Side-chain swaps in an antibody Fv modelled against ribosomal protein uS8

The binder covers a mostly helical, largely hydrophobic surface, edged with charged residues, on small ribosomal subunit protein uS8 from a Chlamydiota bacterium. All structures and outcomes here are computed predictions, untested by experiment.

Target sequence: MTVSDPIADLIVRIKNGIAAEHKYVDCPLSKQKVAILAVLKELGFINDYVVNEELRLVRVYLRYAAKLFVVSHDARSPCLS

Starting Fv: VH: DVQLQESGPGLVKPSQSLSLTCTVTGYSISSGGLWNWIRQFPGNKLEWMGYITFNDLTAYNPSLKSRISITRDTSKNQFFLQLNSVTTEDTATYYCAIQTRYSHYWGQGTLVTVSA VL: DIVLTQSPTIMSVSPGEKVTLTCSASSSGIFSTIYWYQQKPGSSPKVWIYSTSNLASGVPARFSGSGSGTSYSLTISSMEAEDAASYFCLQAALLSMTFGGGTKLELK

The predicted pose of the binder on its target:
């Protein structure tokens, strides 16, 4: 199965947010993104995601390995669509 | 307690389609999870065939992509496998299985023999 | 396409010995993880280890999982008779999953 460009962008954004040690990333809301985030959560690659219908965004709570980390950046990382 | 039960014909003729049903109790297939079809060949090798998610996303093994379809009926809490154009090499025990973050359950399996 | 290689195909182990089963992936995706399944004859496979190192409910503490990248292992610190079974690894990735060929673990 080939991953589409919007899905590739979501995956890259999550990976970049993890590399930057962010607690979460925010993405523009779409049904396709929510469907993929559900799979990532079921596979344990993210902690959770929360849809904000009012702001039309989805917040993705990033998961890190067993090591404790410190979030050093308070600003959100925007998701590229 | 989640239970999954495979059902369908145990004998299918070559070139026909194999159709199986997984009936799920104790958990709604629309509430979560990746709903898988997996088969085990004589000789014990396992092959992931594909899944359908609680929100209708499908993924298929590339080796089967031209022949496979996985669908669901949420009103009956069932999901289905269709494998077209079968040959004797499709003889296997077919399992349905749920995968969630916290739960991994398999059905008991059903043997499907492809034979003239 | 990802290929998982499990070696050895068959392993015979005496009670009390340490067991290490390996699973090597041809590649690792951005979002991939390893599951281990135990299967006894006449039964369906049961998840034994999920997300590389987490023991499934009811799995004895003598089991552990480890690995990263393309190399993963399941370890039994001290072999017991009830551990004789076939063990399969599964790489779960976004929109794809791949099983290894399995290792049959026998009690010597």
């Amino acid at each position: 199965m080939t991953v589409s460009d919007p899905i590739a962008d979501l995956i890259v954004r999550i990976k970049n947010g993890i590399a930057a040690e962010h607690k979460y990333v925010d993405c523009p809301l779409s049904k396709q993104k929510v469907a993929i985030l559900a799979v990532l959560k079921e596979l344990g690659f993210i902690n959770d995601y929360v849809v904000n219908e009012e702001l039309r965004l989805v917040r993705v709570y990033l998961r890190y390995a067993a090591k404790l980390f410190v979030v050093s950046h308070d600003a959100r990382s925007p998701c590229l669509s | 307690d989640v239970q999954l039960q495979e059902s369908g014909p145990g004998l299918v003729k070559p070139s026909q389609s194999l159709s199986l049903t997984c009936t799920v109790t104790g958990y709604s297939i629309s509430s979560g999870g990746l709903w898988n079809w997996i088969r085990q060949f004589p000789g014990n090798k396992l092959e992931w065939m594909g899944y359908i998610t609680f929100n209708d996303l499908t993924a298929y093994n590339p080796s089967l992509k031209s022949r496979i379809s996985i669908t669901r009926d949420t009103s009956k809490n069932q999901f289905f496998l269709q494998l077209n154009s079968v040959t004797t090499e499709d003889t296997a025990t077919y399992y349905c299985a749920i995968q969630t973050r916290y739960s991994h359950y398999w059905g008991q399996g059903t043997l499907v023999t492809v034979s003239a | 396409d990802i290929v998982l290689t499990q070696s050895p195909t068959i392993m015979s182990v005496s009670p009390g010995e340490k067991v290490t089963l390996t699973c090597s992936a041809s590649s690792s995706g951005i979002f991939s993880t390893i599951y281990w399944y135990q299967q006894k004859p006449g039964s369906s496979p049961k998840v034994w280890i999920y997300s590389t190192s987490n023991l499934a409910s009811g799995v004895p503490a003598r089991f552990s999982g480890s690995g990263s990248g393309t190399s993963y292992s399941l370890t039994i610190s001290s072999m017991e008779a009830e551990d004789a079974a076939s063990y399969f690894c599964l790489q779960a990735a976004l929109l794809s999953m791949t099983f290894g060929g399995g290792t049959k673990l026998e009690l010597k």

Numbering is sequential along each chain. Binder residues are marked heavy or light, and unmarked residues are the target's. The starting design is the first lead.

1. Asparagine is put in place of heavy Gly32, which grazes Glu42, and aspartate in place of light Ser51, which has no steady contact. Under these swaps, predicted binding is essentially unaffected. The aspartate forms a salt bridge with Arg63, while the asparagine only brushes Lys41 and Glu42. Heavy Gly33 loses its backbone hydrogen bond to Glu42, perhaps offsetting the gain.

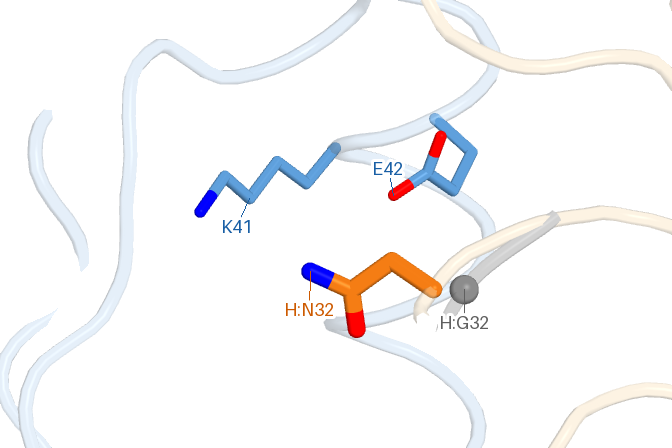
Asparagine in place of heavy Gly32 near Lys41 and Glu42, with the old side chain gray, the new one orange and target residues blue. Each close-up shows one of several predicted models, with close polar atoms joined by dashes; the text goes by what most predictions agree on, which may be fewer bonds.

2. Tryptophan replaces heavy Leu34, which rests on Glu42 and Leu43, and glycine replaces light Phe31, which lies against Ile11, Ile14, Leu40 and Phe45. The predicted verdict on binding is strongly unfavorable. No reliable complex emerges. Glycine presumably leaves the hydrophobic patch uncovered, and tryptophan may crowd its site.

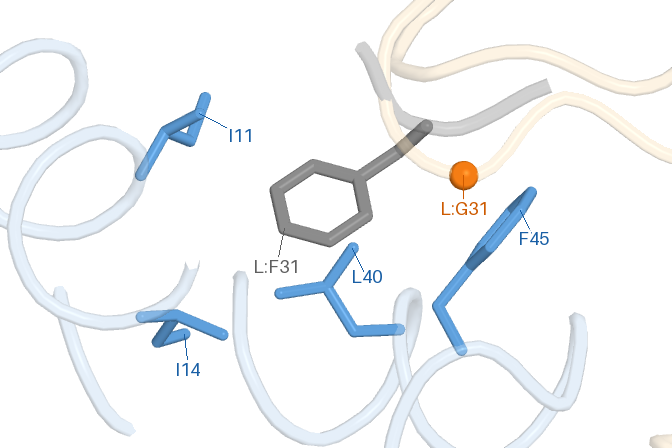
Glycine in place of light Phe31, laid onto the lead's pose, with Ile11, Ile14, Leu40 and Phe45.

3. Phenylalanine takes the place of heavy Leu34, on Glu42 and Leu43, and asparagine that of heavy Tyr51, which skims Val39. Against the current lead, the computed outcome is strongly negative. The binder's placement is uncertain. A ring may fit poorly where the leucine sits, though losing the tyrosine could also matter.

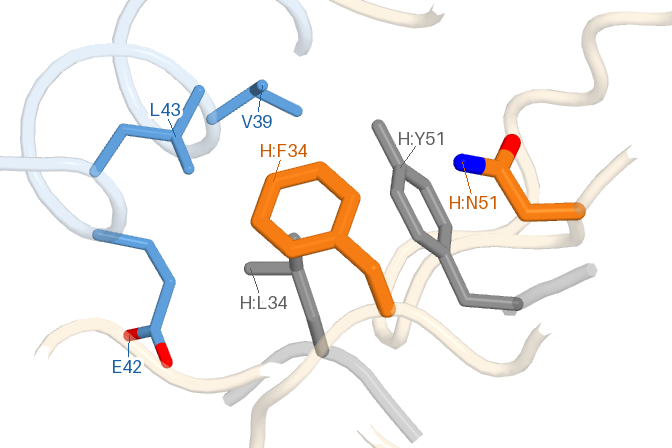
Phenylalanine for heavy Leu34 and asparagine for heavy Tyr51, with Val39, Glu42 and Leu43.

4. Leucine replaces heavy Arg101, which shares a backbone hydrogen bond with Glu42 and lies near the like-charged Arg63. Alanine replaces light Leu94, which contacts Ile11, Ile36, Val39 and Leu40. Predicted binding is worse. The model gives no dependable pose, but alanine is probably too small to fill the leucine's hydrophobic site.

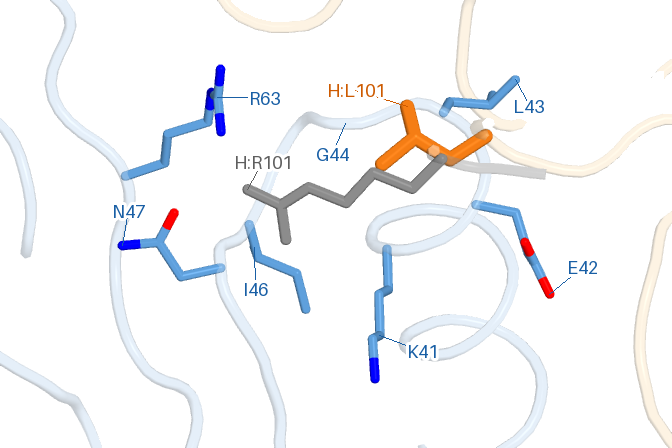
Leucine in place of heavy Arg101, with Glu42, Gly44 and Arg63.

5. This variant has leucine in place of heavy Gly32, at the edge of Glu42, and methionine in place of light Leu94, among Ile11, Ile36, Val39 and Leu40. The modelled verdict is unfavorable. The arrangement is unresolved. Leucine offers a carboxylate no polar partner, and flexible methionine may fill the hydrophobic site less firmly.

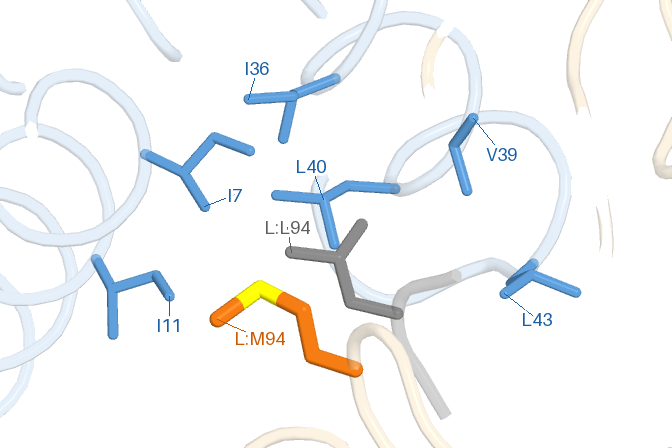
Methionine in place of light Leu94, with Ile11, Ile36, Val39 and Leu40.

6. Tryptophan stands in for both light Ser32, which grazes Phe45, and light Ser51, which lacks a steady partner. The computed outcome is roughly flat. Light Trp51 hydrogen-bonds to the Leu43 backbone and lies against Leu43, Gly44 and Arg63, while light Trp32 remains marginal. The pose shifts and light Leu94 leaves Ile11, so peripheral contact may come at the center's expense.

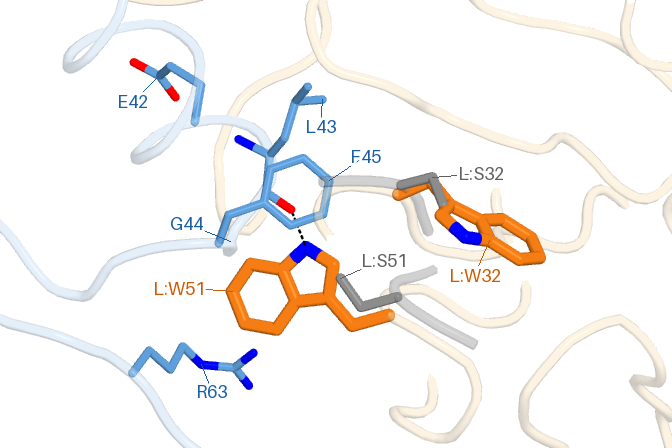
Tryptophans in place of light Ser51 and light Ser32, with Leu43, Gly44, Phe45 and Arg63.

7. Tyrosine replaces heavy Arg101, beside Glu42 and Arg63, and serine replaces light Tyr35, which brushes Leu43. Binding is predicted to be about unchanged. The new tyrosine keeps the backbone bond to Glu42, rests on Gly44 and hydrogen-bonds to Arg63, while the serine makes no steady contact. Relieving the charge repulsion may be a small gain, or one the other swap cancels.

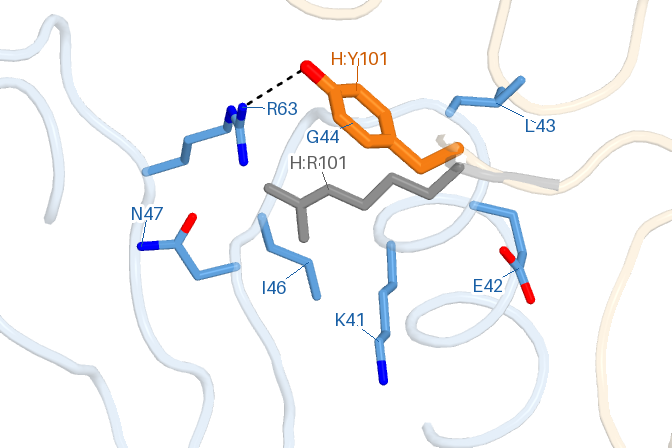
Tyrosine in place of heavy Arg101, with Glu42, Gly44 and Arg63.

8. Tyrosine in place of heavy Arg101 is now paired with methionine in place of light Leu95, which grazes Val3. The predicted verdict is neutral. The tyrosine again bonds to Glu42 and Arg63 and also reaches Leu43, while the methionine finds no lasting partner. Similar results in both pairings suggest that the nearby like charges cost little.

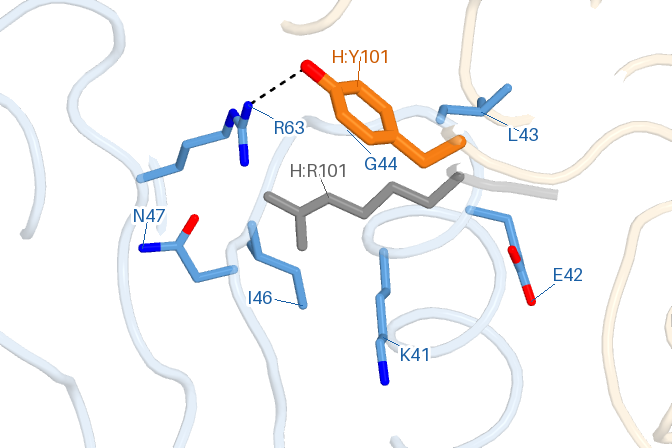
Tyrosine in place of heavy Arg101, with Glu42, Leu43, Gly44 and Arg63.

9. Asparagine replaces heavy Leu57, which rests on Ile36, and isoleucine replaces light Leu95, at the fringe of Val3. Relative to the current lead, the computed outcome is negative. The asparagine meets Ala35 instead of Ile36, and the isoleucine reaches Met1. A polar amide is probably poor cover for this nonpolar stretch of helix.

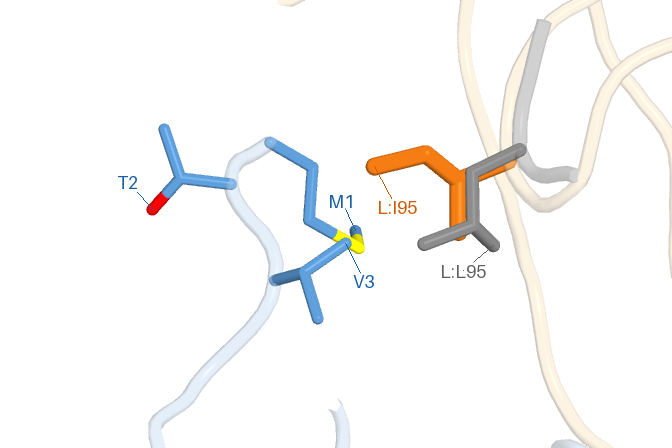
Isoleucine in place of light Leu95, with Met1, Thr2 and Val3.

10. Phenylalanine is put in place of heavy Leu57, on Ile36, and leucine in place of light Ile30, on Lys15. Predicted binding is largely unaffected. The ring spans Ala35 and Ile36, and the leucine keeps the Lys15 contact. Heavy Gly33 loses its bond to Glu42, possibly balancing the wider coverage.

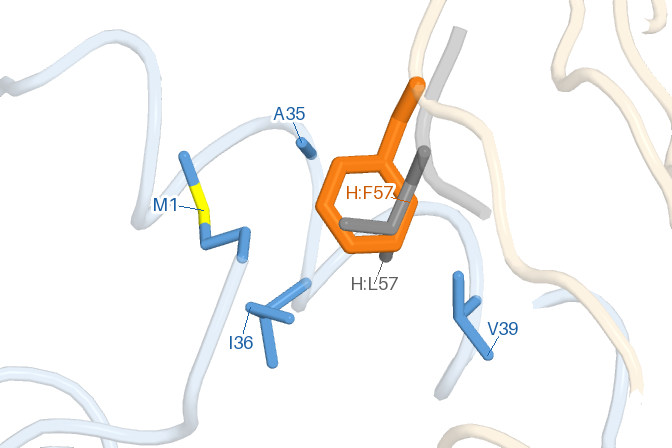
Phenylalanine in place of heavy Leu57, with Ala35, Ile36 and Val39.

11. Phenylalanine replaces both light Leu94, which contacts Ile11, Ile36, Val39 and Leu40, and light Met97, which has no steady contact. The predicted verdict is favorable, and this variant becomes the current lead. Light Phe94 holds Ile11, Ile36 and Leu40, light Leu95 takes up Val39, and light Phe97 reaches Leu43. The rigid rings appear to cover the hydrophobic face more fully, though their contributions cannot be separated.

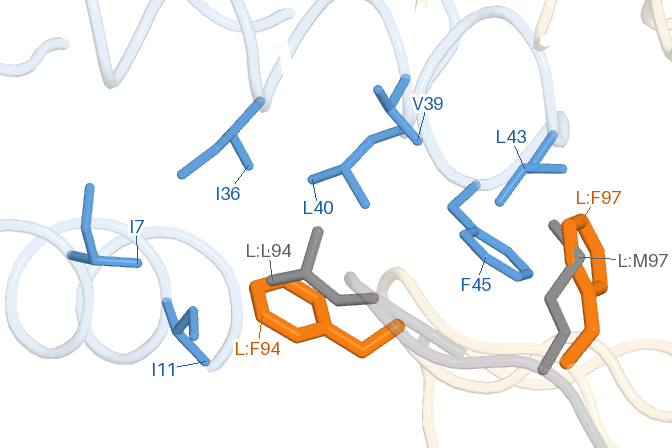
Phenylalanines in place of light Leu94 and light Met97, with Ile11, Ile36, Leu40 and Leu43.

12. Serine replaces heavy Leu34, now on Val39, Glu42 and Leu43, and tyrosine replaces light Phe94, on Ile11, Ile36 and Leu40. The computed outcome is sharply negative. The serine only skims Leu43, the tyrosine trades Ile11 and Ile36 for Val39, and light Leu95 loses Ile36 and Val39. Both swaps bring hydroxyls to nonpolar surface, where shedding water is likely to be costly.

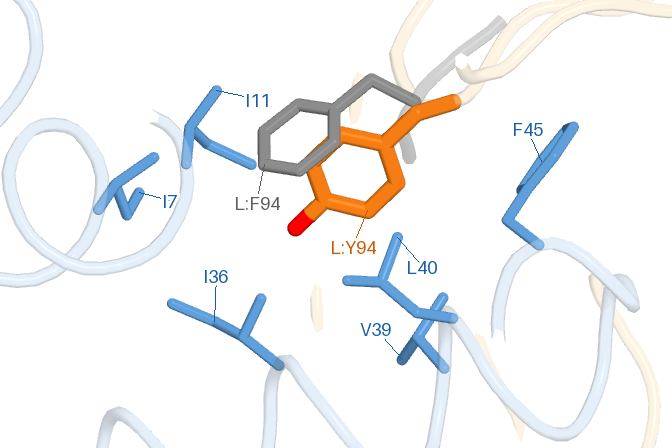
Tyrosine in place of light Phe94, with Ile11, Ile36, Val39 and Leu40.

13. Methionine takes the place of both heavy Thr53, which grazes Val39, and heavy Leu57, which contacts Ala35 and Ile36. Modelled binding is far worse. No trustworthy pose is available, so contacts cannot explain the drop.

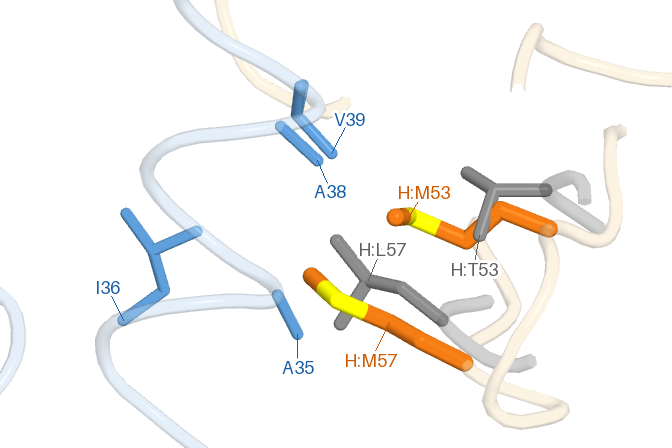
Methionines in place of heavy Leu57 and heavy Thr53, with Ala35, Ile36, Ala38 and Val39.

14. Phenylalanine replaces heavy Leu57, on Ala35 and Ile36, and serine replaces heavy Thr100, which brushes Glu42. The predicted verdict is favorable, and both swaps join the current lead. The ring extends to Val39, as does heavy Tyr51, while the serine remains marginal. Broader hydrophobic cover is a plausible reason, but the same ring brings no net gain in variant 10, so its partner swap or the altered light chain may matter.

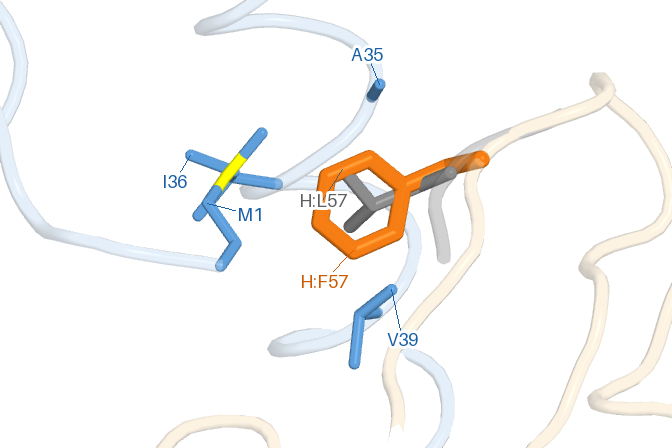
Phenylalanine in place of heavy Leu57, with Ala35, Ile36 and Val39.

15. Arginine is put in place of heavy Gly32, at the edge of Glu42, and serine in place of heavy Asn55, which skims Val34, Ala35 and Ala38. The computed outcome is positive, and the current lead takes both swaps. The arginine forms a salt bridge with Glu42, the serine has no steady contact, and heavy Gly33 loses its backbone bond. Charge pairing, which neither asparagine nor leucine offers here, may explain the gain, although it is not isolated.

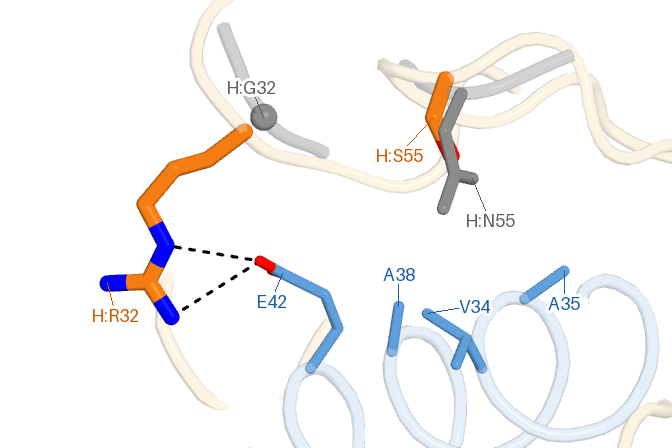
Arginine for heavy Gly32 and serine for heavy Asn55, with Val34, Ala35, Ala38 and Glu42.

16. Tyrosine replaces both light Phe31, against Ile11, Ile14, Leu40 and Phe45, and light Leu95, on Ile36 and Val39. Predicted binding is much worse. The model cannot place the binder reliably. The hydrophobic patch may not accommodate a hydroxyl, or the added ring may crowd Ile36 and Val39.

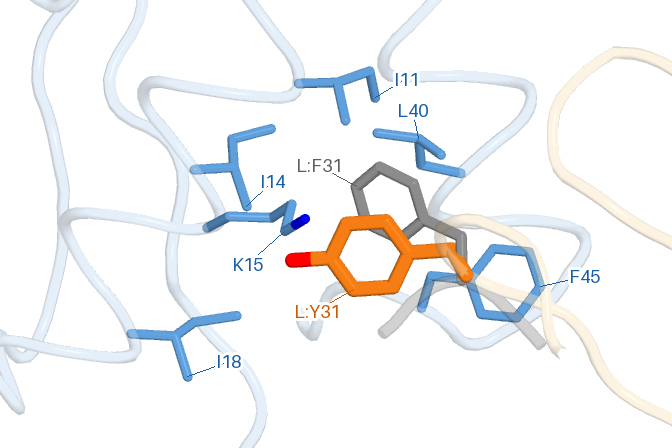
Tyrosine in place of light Phe31, with Ile11, Ile14, Leu40 and Phe45.

17. Tryptophan replaces both light Ile30, on Lys15 and Ile18, and light Phe31, on Ile11, Ile14, Leu40 and Phe45. The modelled verdict is unfavorable. Light Trp31 keeps the phenylalanine's partners, but light Trp30 retains only Ile18. The larger rings may fit less closely, though the contacts account for little of the decline.

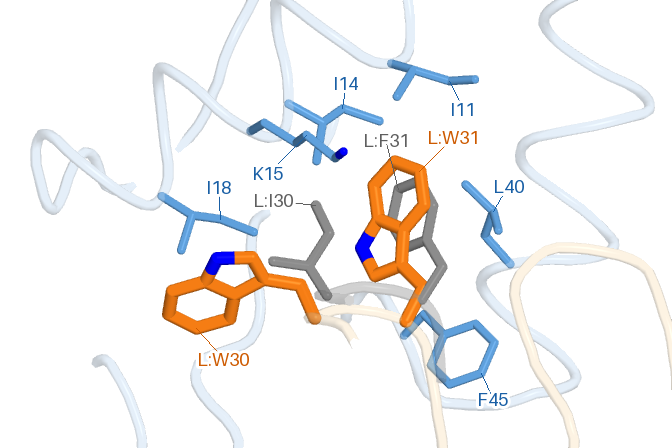
Tryptophans in place of light Phe31 and light Ile30, with Ile11, Ile14, Lys15, Ile18, Leu40 and Phe45.

Variant 15 is the best overall, carrying heavy Arg32, Ser55, Phe57 and Ser100 and light Phe94 and Phe97. It is predicted to bind far better than the start, with moderate confidence in the interface.

Final Fv: VH: DVQLQESGPGLVKPSQSLSLTCTVTGYSISSRGLWNWIRQFPGNKLEWMGYITFSDFTAYNPSLKSRISITRDTSKNQFFLQLNSVTTEDTATYYCAIQSRYSHYWGQGTLVTVSA VL: DIVLTQSPTIMSVSPGEKVTLTCSASSSGIFSTIYWYQQKPGSSPKVWIYSTSNLASGVPARFSGSGSGTSYSLTISSMEAEDAASYFCLQAAFLSFTFGGGTKLELK

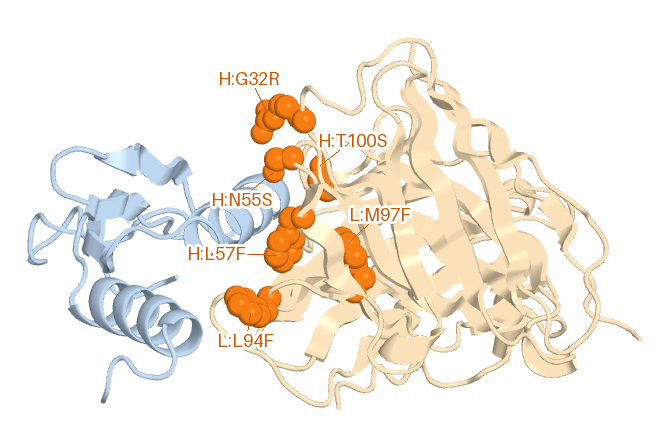
The final complex, with the target pale blue, the binder pale orange and side chains that differ from the start as orange spheres.

The predictions favor close, nonpolar cover of the target's helical face, although every swap is paired and individual preferences remain inferences. Phenylalanine suits light 31, against Ile11, Ile14, Leu40 and Phe45, and light 94, against Ile11, Ile36 and Leu40. It also suits light 97, on Leu43, and heavy 57, across Ala35, Ile36 and Val39. Heavy 34 appears to need leucine, since variants with either a ring or serine there fare far worse. At the rim, the predictions favor arginine at heavy 32 opposite Glu42, with heavy 101 keeping its backbone bond to that residue, whereas added contacts to Arg63 bring no net gain. They argue against shrinking the central hydrophobic side chains, giving them polar groups, or exchanging them for methionine or tryptophan.